# Editing a nanobody against a phage head closure protein

The target was the phage head closure protein of Campylobacter ureolyticus, possibly a single domain of it.

Target sequence: MRVGKLRHRIEIYKFDEIFNEYGEAELKEVFVKKIWAFMDAIKGDEKYINDKQMSEVDYKFEIRFLKNLDESYFIKFKDKIFDIKSVINPYEKNERLLLNCTQRKRDYK

Starting nanobody, numbered sequentially along the chain: QVQLVESGGGLVQAGGSLRLSCAASGSLLRYRIVGWYRQAPGKQRELVAAILSSGVILYADSVKGRFTLSRDNAKNTVYLQMNSLKPEDTAVYYCNVYGEESYWGQGTQVTVSS

A model of the two together, with the target as the first chain:
């Protein structure tokens, strides 16, 4: 029994080439599927390595195993976008995936 | 604001190579999704290659194995190495930063002669 752990519905997306009404290529975010995930925030200490701001991982998602999911996909949840930095299959058991994600910035104003 | 400057275009014989550069100011490209597009005379703009924030690179089928996209975070620059160039690669090449506000460079002409 899993107690105290929250599950959320998240949406998995990928980038694909789409053509606008003028026939010009654009990158488009394309829906792949909606799944259940456990979600954990990454503590601030894990975001830095030797005064470098190298860690961009803000959140970790745990989902069921999905074939062919890799870092070219991203997640949408509650109007936020999370880019997948790494996909971990613990012990290669194909039971679950751990997704280390960085929240995509929307505005650089 | 993000400002993009493309360079490295020119005239080259078929089979030759060119390296395009897209240098940015006003934003760090390491956190952005950056694409190269091209538009040949009389044709619509097409995607050539894009690098995602994860580092994953997408290539158009027509350039796979010949073109290599890379990012140099220290120089805040994205490169497109174009090898084994063909006349059909002749186009204006544009650098693009993906987002709610999309930013484009001015374009750089690549001409591949027979």
């Amino acid at each position: 029994m899993r107690v105290g752990k929250l599950r959320h519905r998240i949406e998995i997306y990928k980038f694909d080439e789409i053509f606008n009404e003028y026939g010009e290529a654009e990158l488009k975010e394309v829906f792949v599927k909606k799944i259940w995930a456990f979600m954990d925030a990454i503590k601030g200490d894990e975001k830095y390595i030797n005064d470098k701001q190298m860690s961009e991982v803000d959140y970790k998602f745990e989902i069921r195993f999905l074939k062919n999911l890799d870092e070219s996909y991203f997640i949408k949840f509650k109007d936020k976008i999370f880019d997948i930095k790494s996909v971990i299959n613990p012990y290669e058991k194909n039971e679950r995936l751990l997704l280390n994600c960085t929240q995509r910035k929307r505005d650089y104003k | 604001q993000v400002q993009l400057v493309e360079s490295g275009g020119g005239l080259v014989q078929a089979g030759g190579s060119l390296r395009l550069s897209c240098a940015a100011s006003g934003s760090l490209l390491r956190y952005r999704i950056v694409g190269w597009y091209r538009q040949a005379p009389g044709k619509q703009r097409e995607l050539v290659a894009a690098i995602l924030s994860s580092g994953v690179i997408l290539y158009a089928d027509s350039v796979k194995g010949r073109f290599t996209l890379s990012r140099d975070n220290a120089k805040n620059t994205v490169y497109l190495q174009m090898n084994s160039l063909k006349p059909e690669d002749t186009a204006v090449y544009y650098c693009n930063v993906y987002g709610e506000e999309s930013y484009w460079g001015q374009g750089t002409q690549v001409t591949v002669s027979s």

All structures and binding outcomes here came from computation, not experiment.

## Ala50→Leu/Tyr98→Leu

In the binder's CDR2, Ala50 grazed target Leu27. In CDR3, Tyr98 lay against target Phe15, Leu27 and Glu29, hydrogen-bonding to the glutamate. With leucine at both positions, the complex was predicted to form less readily, and the starting design remained the parent. No reliable placement emerged, so crowding at 50 and loss of the ring at 98 could not be told apart.

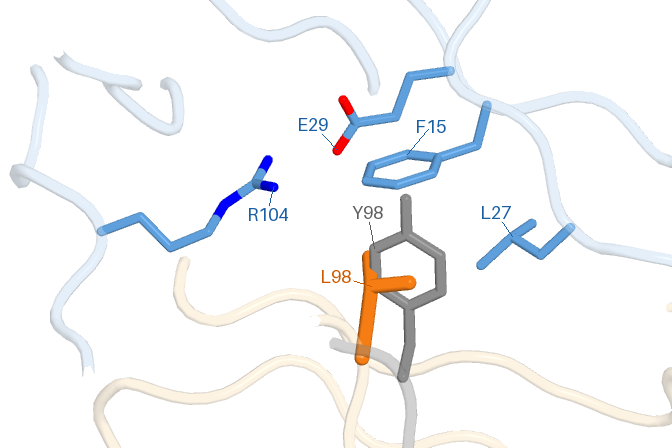
Tyr98→Leu near target Phe15, Leu27 and Glu29, with the old side chain gray, the new one orange and target residues blue. Throughout, dashed lines are the polar contacts of just the one model drawn; the text goes by what most predictions agree on, which may be fewer bonds.

## Tyr98→Leu/Glu100→Asp

The same Tyr98 edit came with shortening of CDR3's Glu100, which had no lasting contact. Predicted binding was reduced. Asp100 formed a salt bridge with target Arg106, but Leu98 only brushed target Phe15 and Leu27 and lost the hydrogen bond. The new polar contacts apparently did not make up for the ring.

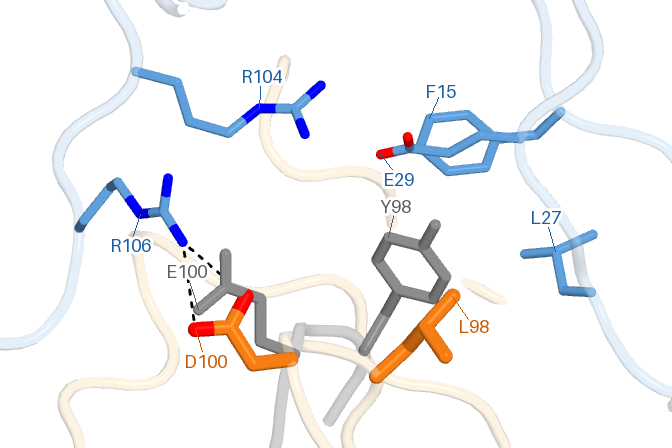
Tyr98→Leu/Glu100→Asp with target Phe15, Leu27, Glu29 and Arg106.

## Leu58→Tyr

Leu58, in CDR2, made glancing contact with target Phe15. Per the model, tyrosine probably impaired recognition severely. The binder could not be placed with confidence; perhaps the larger ring did not fit beside Phe15.

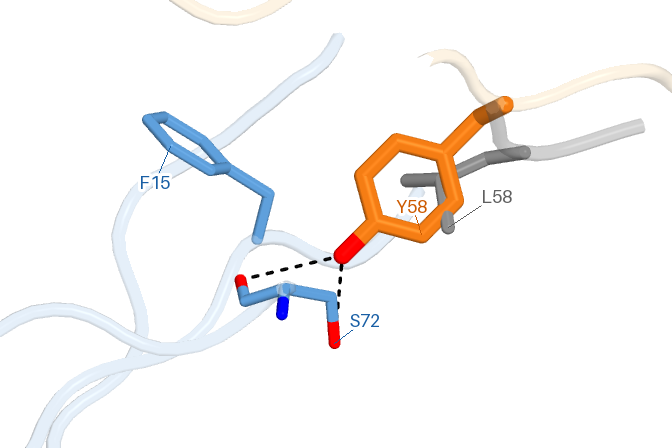
Leu58→Tyr beside target Phe15 and Ser72.

## Ser54→His/Val56→Asn

In CDR2, Ser54 hydrogen-bonded to the backbone of target Glu71, while Val56 rested against target Glu71 and Ser72. The edited binder was expected to form its complex far less readily. No dependable arrangement was found, and either histidine's bulk or the loss of valine's nonpolar surface could have been responsible.

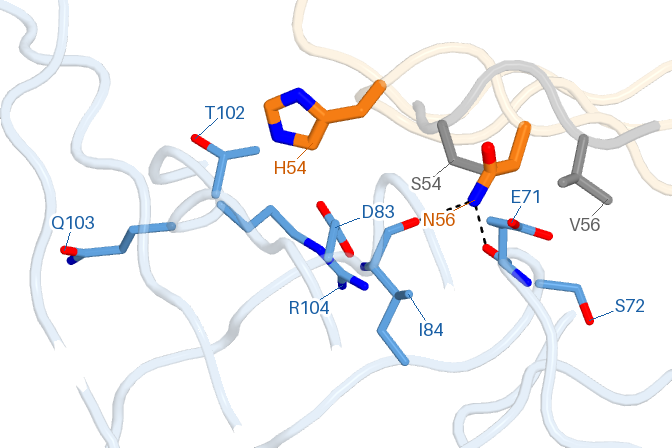
Ser54→His/Val56→Asn near target Glu71, Ser72 and Asp83.

## Ile33→Asp/Leu52→Glu

Ile33 in CDR1 and Leu52 in CDR2 both leaned on target Phe15, with Leu52 also reaching target Ser72. Computed binding fell sharply, and no convincing complex remained. Burying carboxylates against a phenyl ring would strip their water with little in return, a plausible cost of either edit.

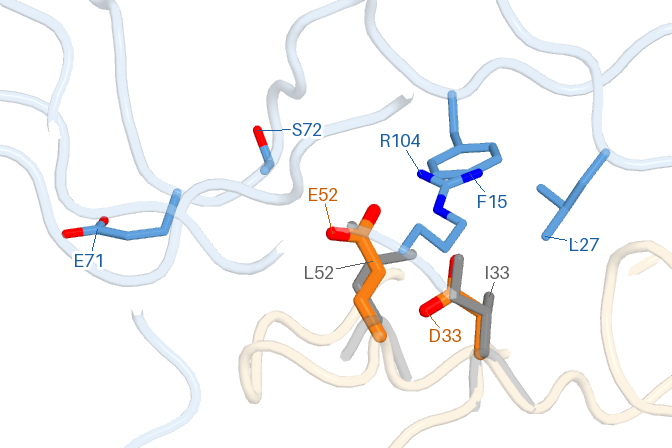
Ile33→Asp/Leu52→Glu laid onto the parent's pose, near target Phe15 and Ser72.

## Leu58→Glu

Here the leucine at the edge of target Phe15 became an acid. Modelled recognition was badly impaired, with no trustworthy placement. Taken with the tyrosine result, this suggested that the position needed a moderately sized nonpolar side chain, though so light a contact hardly explained the size of either loss.

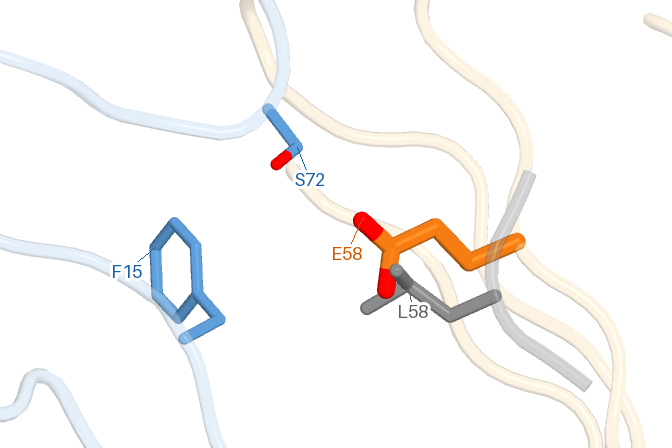
Leu58→Glu beside target Phe15 and Ser72.

## Ile33→Val/Ser54→Asn

These edits trimmed the isoleucine on target Phe15 and enlarged the serine bonded to target Glu71. The complex was predicted to form about as readily, and the parent was retained. Val33 still met Phe15, while Asn54 kept the Glu71 bond, added one to the backbone of target Ile84 and touched target Asp83. Each replacement seemed to preserve the original's role.

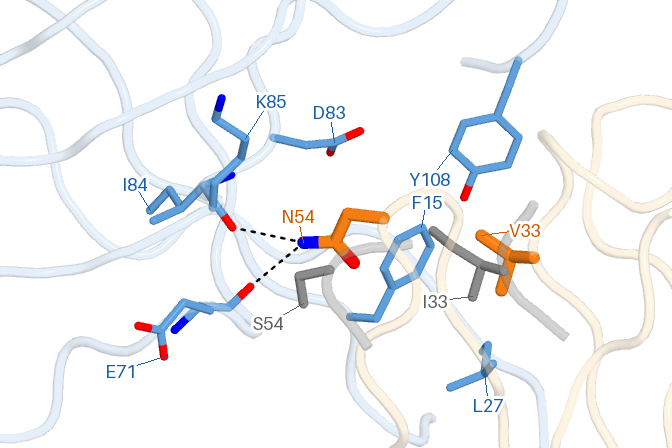
Ile33→Val/Ser54→Asn with target Phe15, Glu71, Asp83 and Ile84.

## Ser53→Arg

CDR2's Ser53 hydrogen-bonded to target Asp83 and, through its backbone, to target Lys85. Predicted binding improved with arginine, and this design became the parent. Arg53 lay along target Asp83 and Arg104 and hydrogen-bonded to the backbone of target Tyr108. Its reach and the neighbouring acid presumably outweighed repulsion from Arg104.

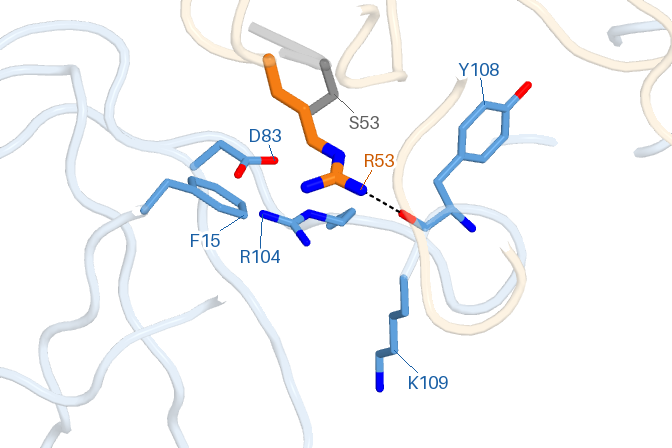
Ser53→Arg among target Asp83, Arg104 and Tyr108.

## Arg30→Trp/Ile33→Tyr

In CDR1, Arg30 had no persistent partner, and Ile33 touched target Phe15. The pair of aromatics probably enhanced recognition, according to the model, and both were carried forward.

The binder settled into a different position. Trp30 met target Met54 and Arg106, while Tyr33 spanned target Phe15 and Leu27 and hydrogen-bonded to the Leu27 backbone. Binder Arg32 left target Tyr108 for Phe15 and a salt bridge with target Glu29. Broader burial by the rings was a likely reason, although this design could not divide the credit.

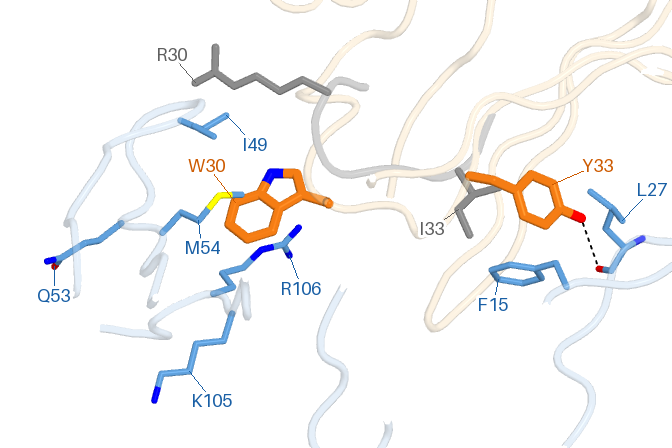
Arg30→Trp/Ile33→Tyr with target Phe15, Leu27, Met54 and Arg106, the old binder laid onto the new pose.

## Leu29→Glu

CDR1's Leu29 sat against target Ile49. With glutamate, the complex was expected to form about as readily, so the parent stood. The nonpolar contact gave way to a hydrogen bond from the binder's backbone to target Arg104, apparently an even trade.

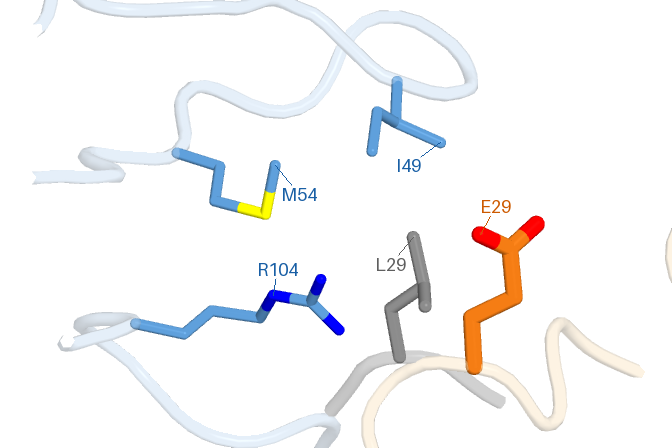
Leu29→Glu near target Ile49, Met54 and Arg104.

## Tyr98→Ile

In the current parent, Tyr98 lay against target Phe15 and Lys28. Computed binding with isoleucine was greatly reduced, and the binder's position became uncertain. A branched aliphatic side chain probably could not cover the same surface as a flat ring.

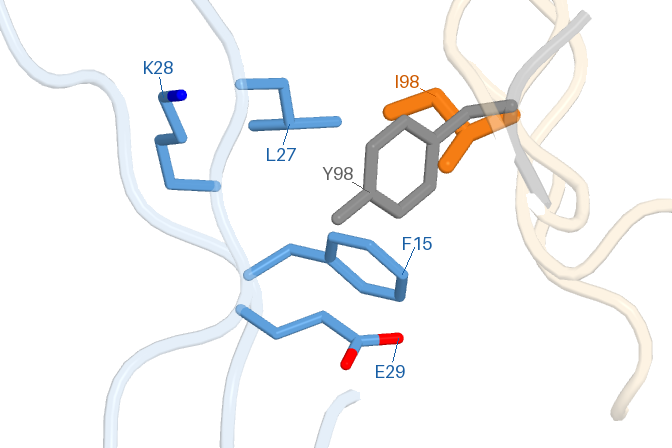
Tyr98→Ile near target Phe15 and Lys28.

## Tyr98→Val

The tyrosine on target Phe15 and Lys28 next became valine. Per the model, recognition was probably much impaired, again without a credible complex. Like the leucine and isoleucine designs, this suggested that hydrophobicity alone was not enough at 98.

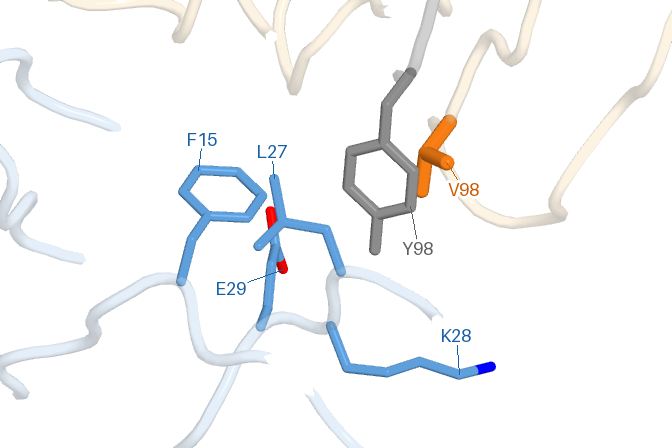
Tyr98→Val near target Phe15 and Lys28.

## Ser27→Gln

Ser27, in CDR1, touched target Ile49. The glutamine design was predicted to associate about as readily and was not adopted. Gln27 kept that contact and added none, as might be expected at a permissive edge of the interface.

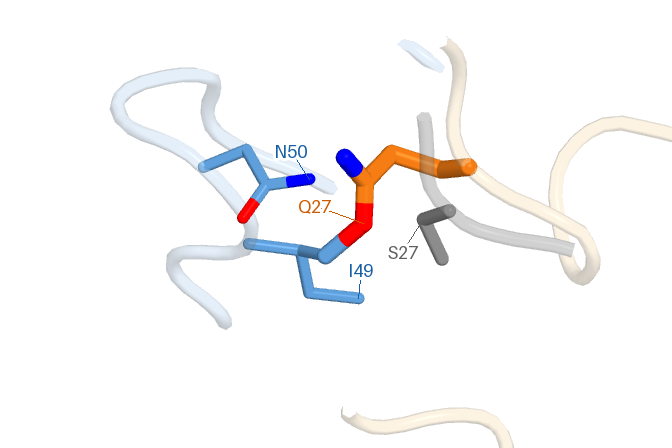
Ser27→Gln beside target Ile49 and Asn50.

## Gly26→Pro/Tyr33→Leu

CDR1's Gly26 skimmed target Asn50, while Tyr33 covered target Phe15 and Leu27 and bonded to the latter's backbone. Modelled binding dropped steeply. Pro26 found no regular partner, and Leu33 kept the nonpolar contacts without the hydrogen bond. The binder moved, parting its Trp30 from target Arg106 and its Arg32 from Phe15. The missing tyrosine, a proline-stiffened loop or both may have been the cause.

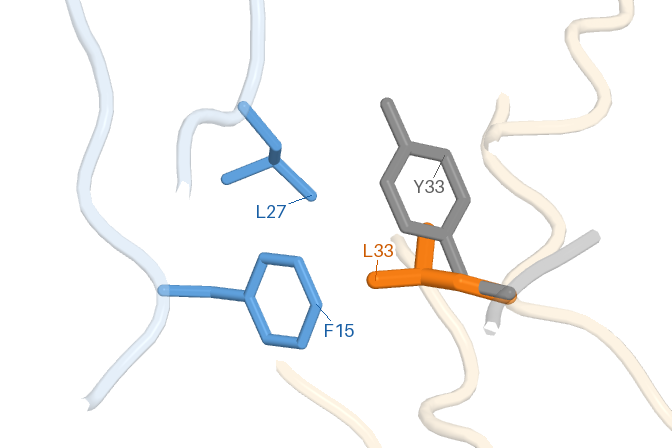
Tyr33→Leu with target Phe15 and Leu27.

## Gly99→Tyr

Gly99, in CDR3, had no consistent contact with the target. Tyrosine was predicted to enhance recognition, and this design became the parent. The ring only grazed target Ile81, too little to explain the gain. Elsewhere, binder Leu29 gained contact with target Asn50, and both Leu29 and Trp30 engaged target Arg104, although binder Arg45 lost a salt bridge to target Glu26. Replacing a flexible glycine may have steadied CDR3 and helped seat CDR1.

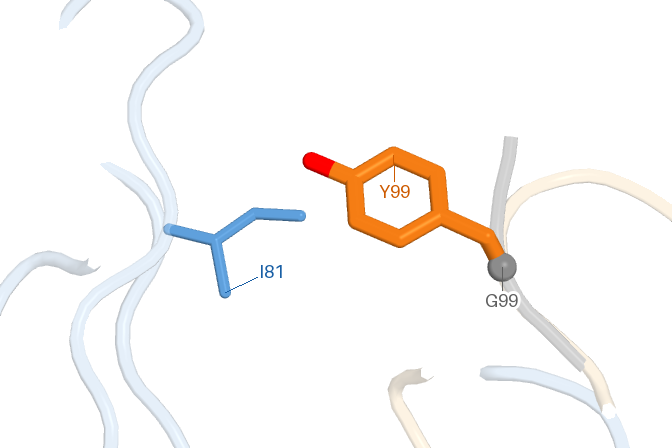
Gly99→Tyr beside target Ile81.

## Tyr33→Phe

This edit removed only the hydroxyl from the binder ring that covered target Phe15 and Leu27 and bonded to the Leu27 backbone. The complex was computed to form less readily. Phe33 kept both ring contacts but lacked the bond, while binder Leu29 lost target Asn50 and Met54, and binder Trp30 lost target Arg104. The hydroxyl therefore seemed to help hold CDR1 in register.

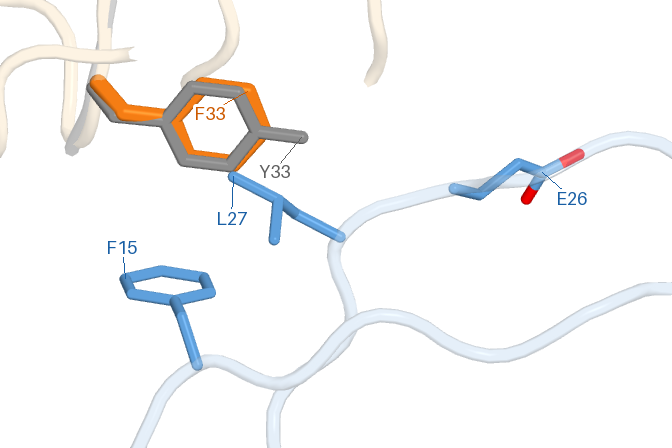
Tyr33→Phe with target Phe15, Glu26 and Leu27.

## Tyr33→Leu/Leu52→Phe

Both binder residues touched target Phe15, with Tyr33 also engaging target Leu27, and Leu52 target Ser72. Predicted binding was much reduced. The replacements reached the same partners, but the hydrogen bond to Leu27 vanished and CDR1 loosened as it had with Phe33. Leu33 was the common suspect from the earlier proline design, though Phe52 may have contributed.

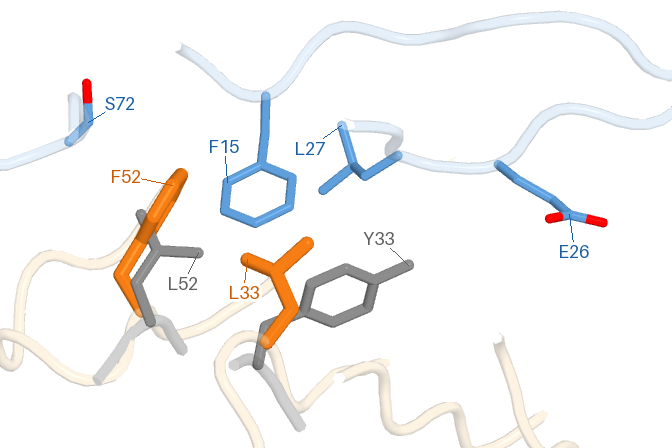
Tyr33→Leu/Leu52→Phe with target Phe15, Leu27 and Ser72.

## Tyr33→Ser

Serine kept a hydroxyl but dropped the ring spanning target Phe15 and Leu27. In the model, this probably impaired recognition heavily. Ser33 touched only Phe15, and the binder slid, rearranging its CDR1 contacts. A hydroxyl on so short a side chain presumably could not reach the Leu27 backbone.

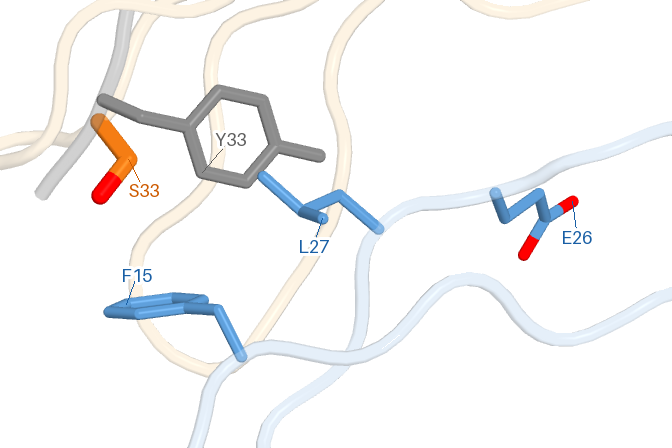
Tyr33→Ser with target Phe15 and Leu27.

## Tyr33→Asn/Ser54→Asn

These edits replaced the binder residues bonded to the backbones of target Leu27 and Glu71, respectively. The complex was expected to form far less readily, and no well-defined placement was found. Since Asn54 had been tolerated in an earlier parent, losing Tyr33 was the likelier cause.

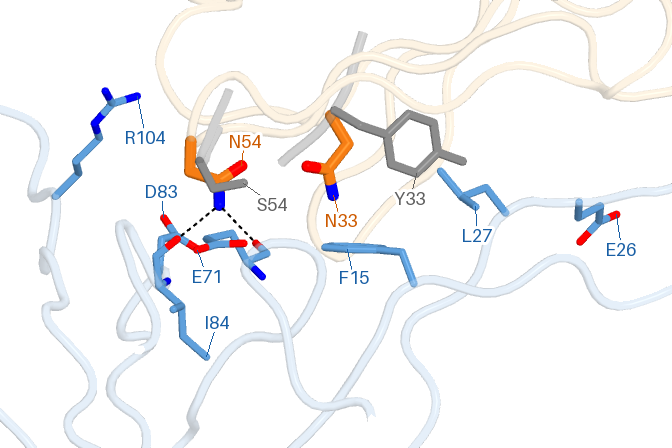
Tyr33→Asn/Ser54→Asn near target Phe15, Leu27 and Glu71.

## Arg30→Trp/Ile33→Tyr/Ser53→Arg/Gly99→Tyr

The best design carried these edits. It was predicted to bind far better than the starting nanobody, with a confidently modelled interface.

Final sequence: QVQLVESGGGLVQAGGSLRLSCAASGSLLWYRYVGWYRQAPGKQRELVAAILRSGVILYADSVKGRFTLSRDNAKNTVYLQMNSLKPEDTAVYYCNVYYEESYWGQGTQVTVSS

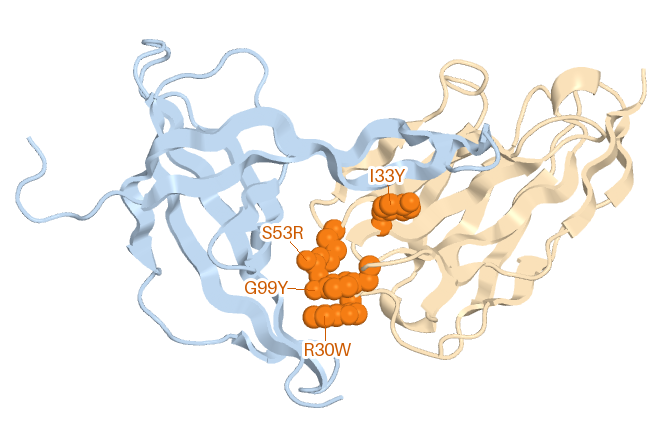
The final complex, with the target pale blue, the binder pale orange and the side chains changed from the start as orange spheres.

The predictions favored a binder built around target Phe15 and Leu27. At binder position 33 they preferred tyrosine, whose ring covered both residues while its hydroxyl apparently secured the Leu27 backbone. Tyr98 supplied another ring against Phe15, with binder Leu52 alongside and Leu58 best left unchanged.

Around that core, they favored a long basic side chain at 53, which in the final model formed a salt bridge with target Asp83, and tyrosine over glycine at 99. Trp30 lay against target Met54 and Arg104 to Arg106, though its benefit was never isolated. Serine or asparagine at 54, beside Val56, suited the loop at target Glu71, and binder positions 27 and 29 tolerated the polar replacements tried.

The models argued against acids near target Phe15, a bulky ring at 58, aliphatic substitutes for Tyr98, and giving up either the ring or the hydroxyl of Tyr33.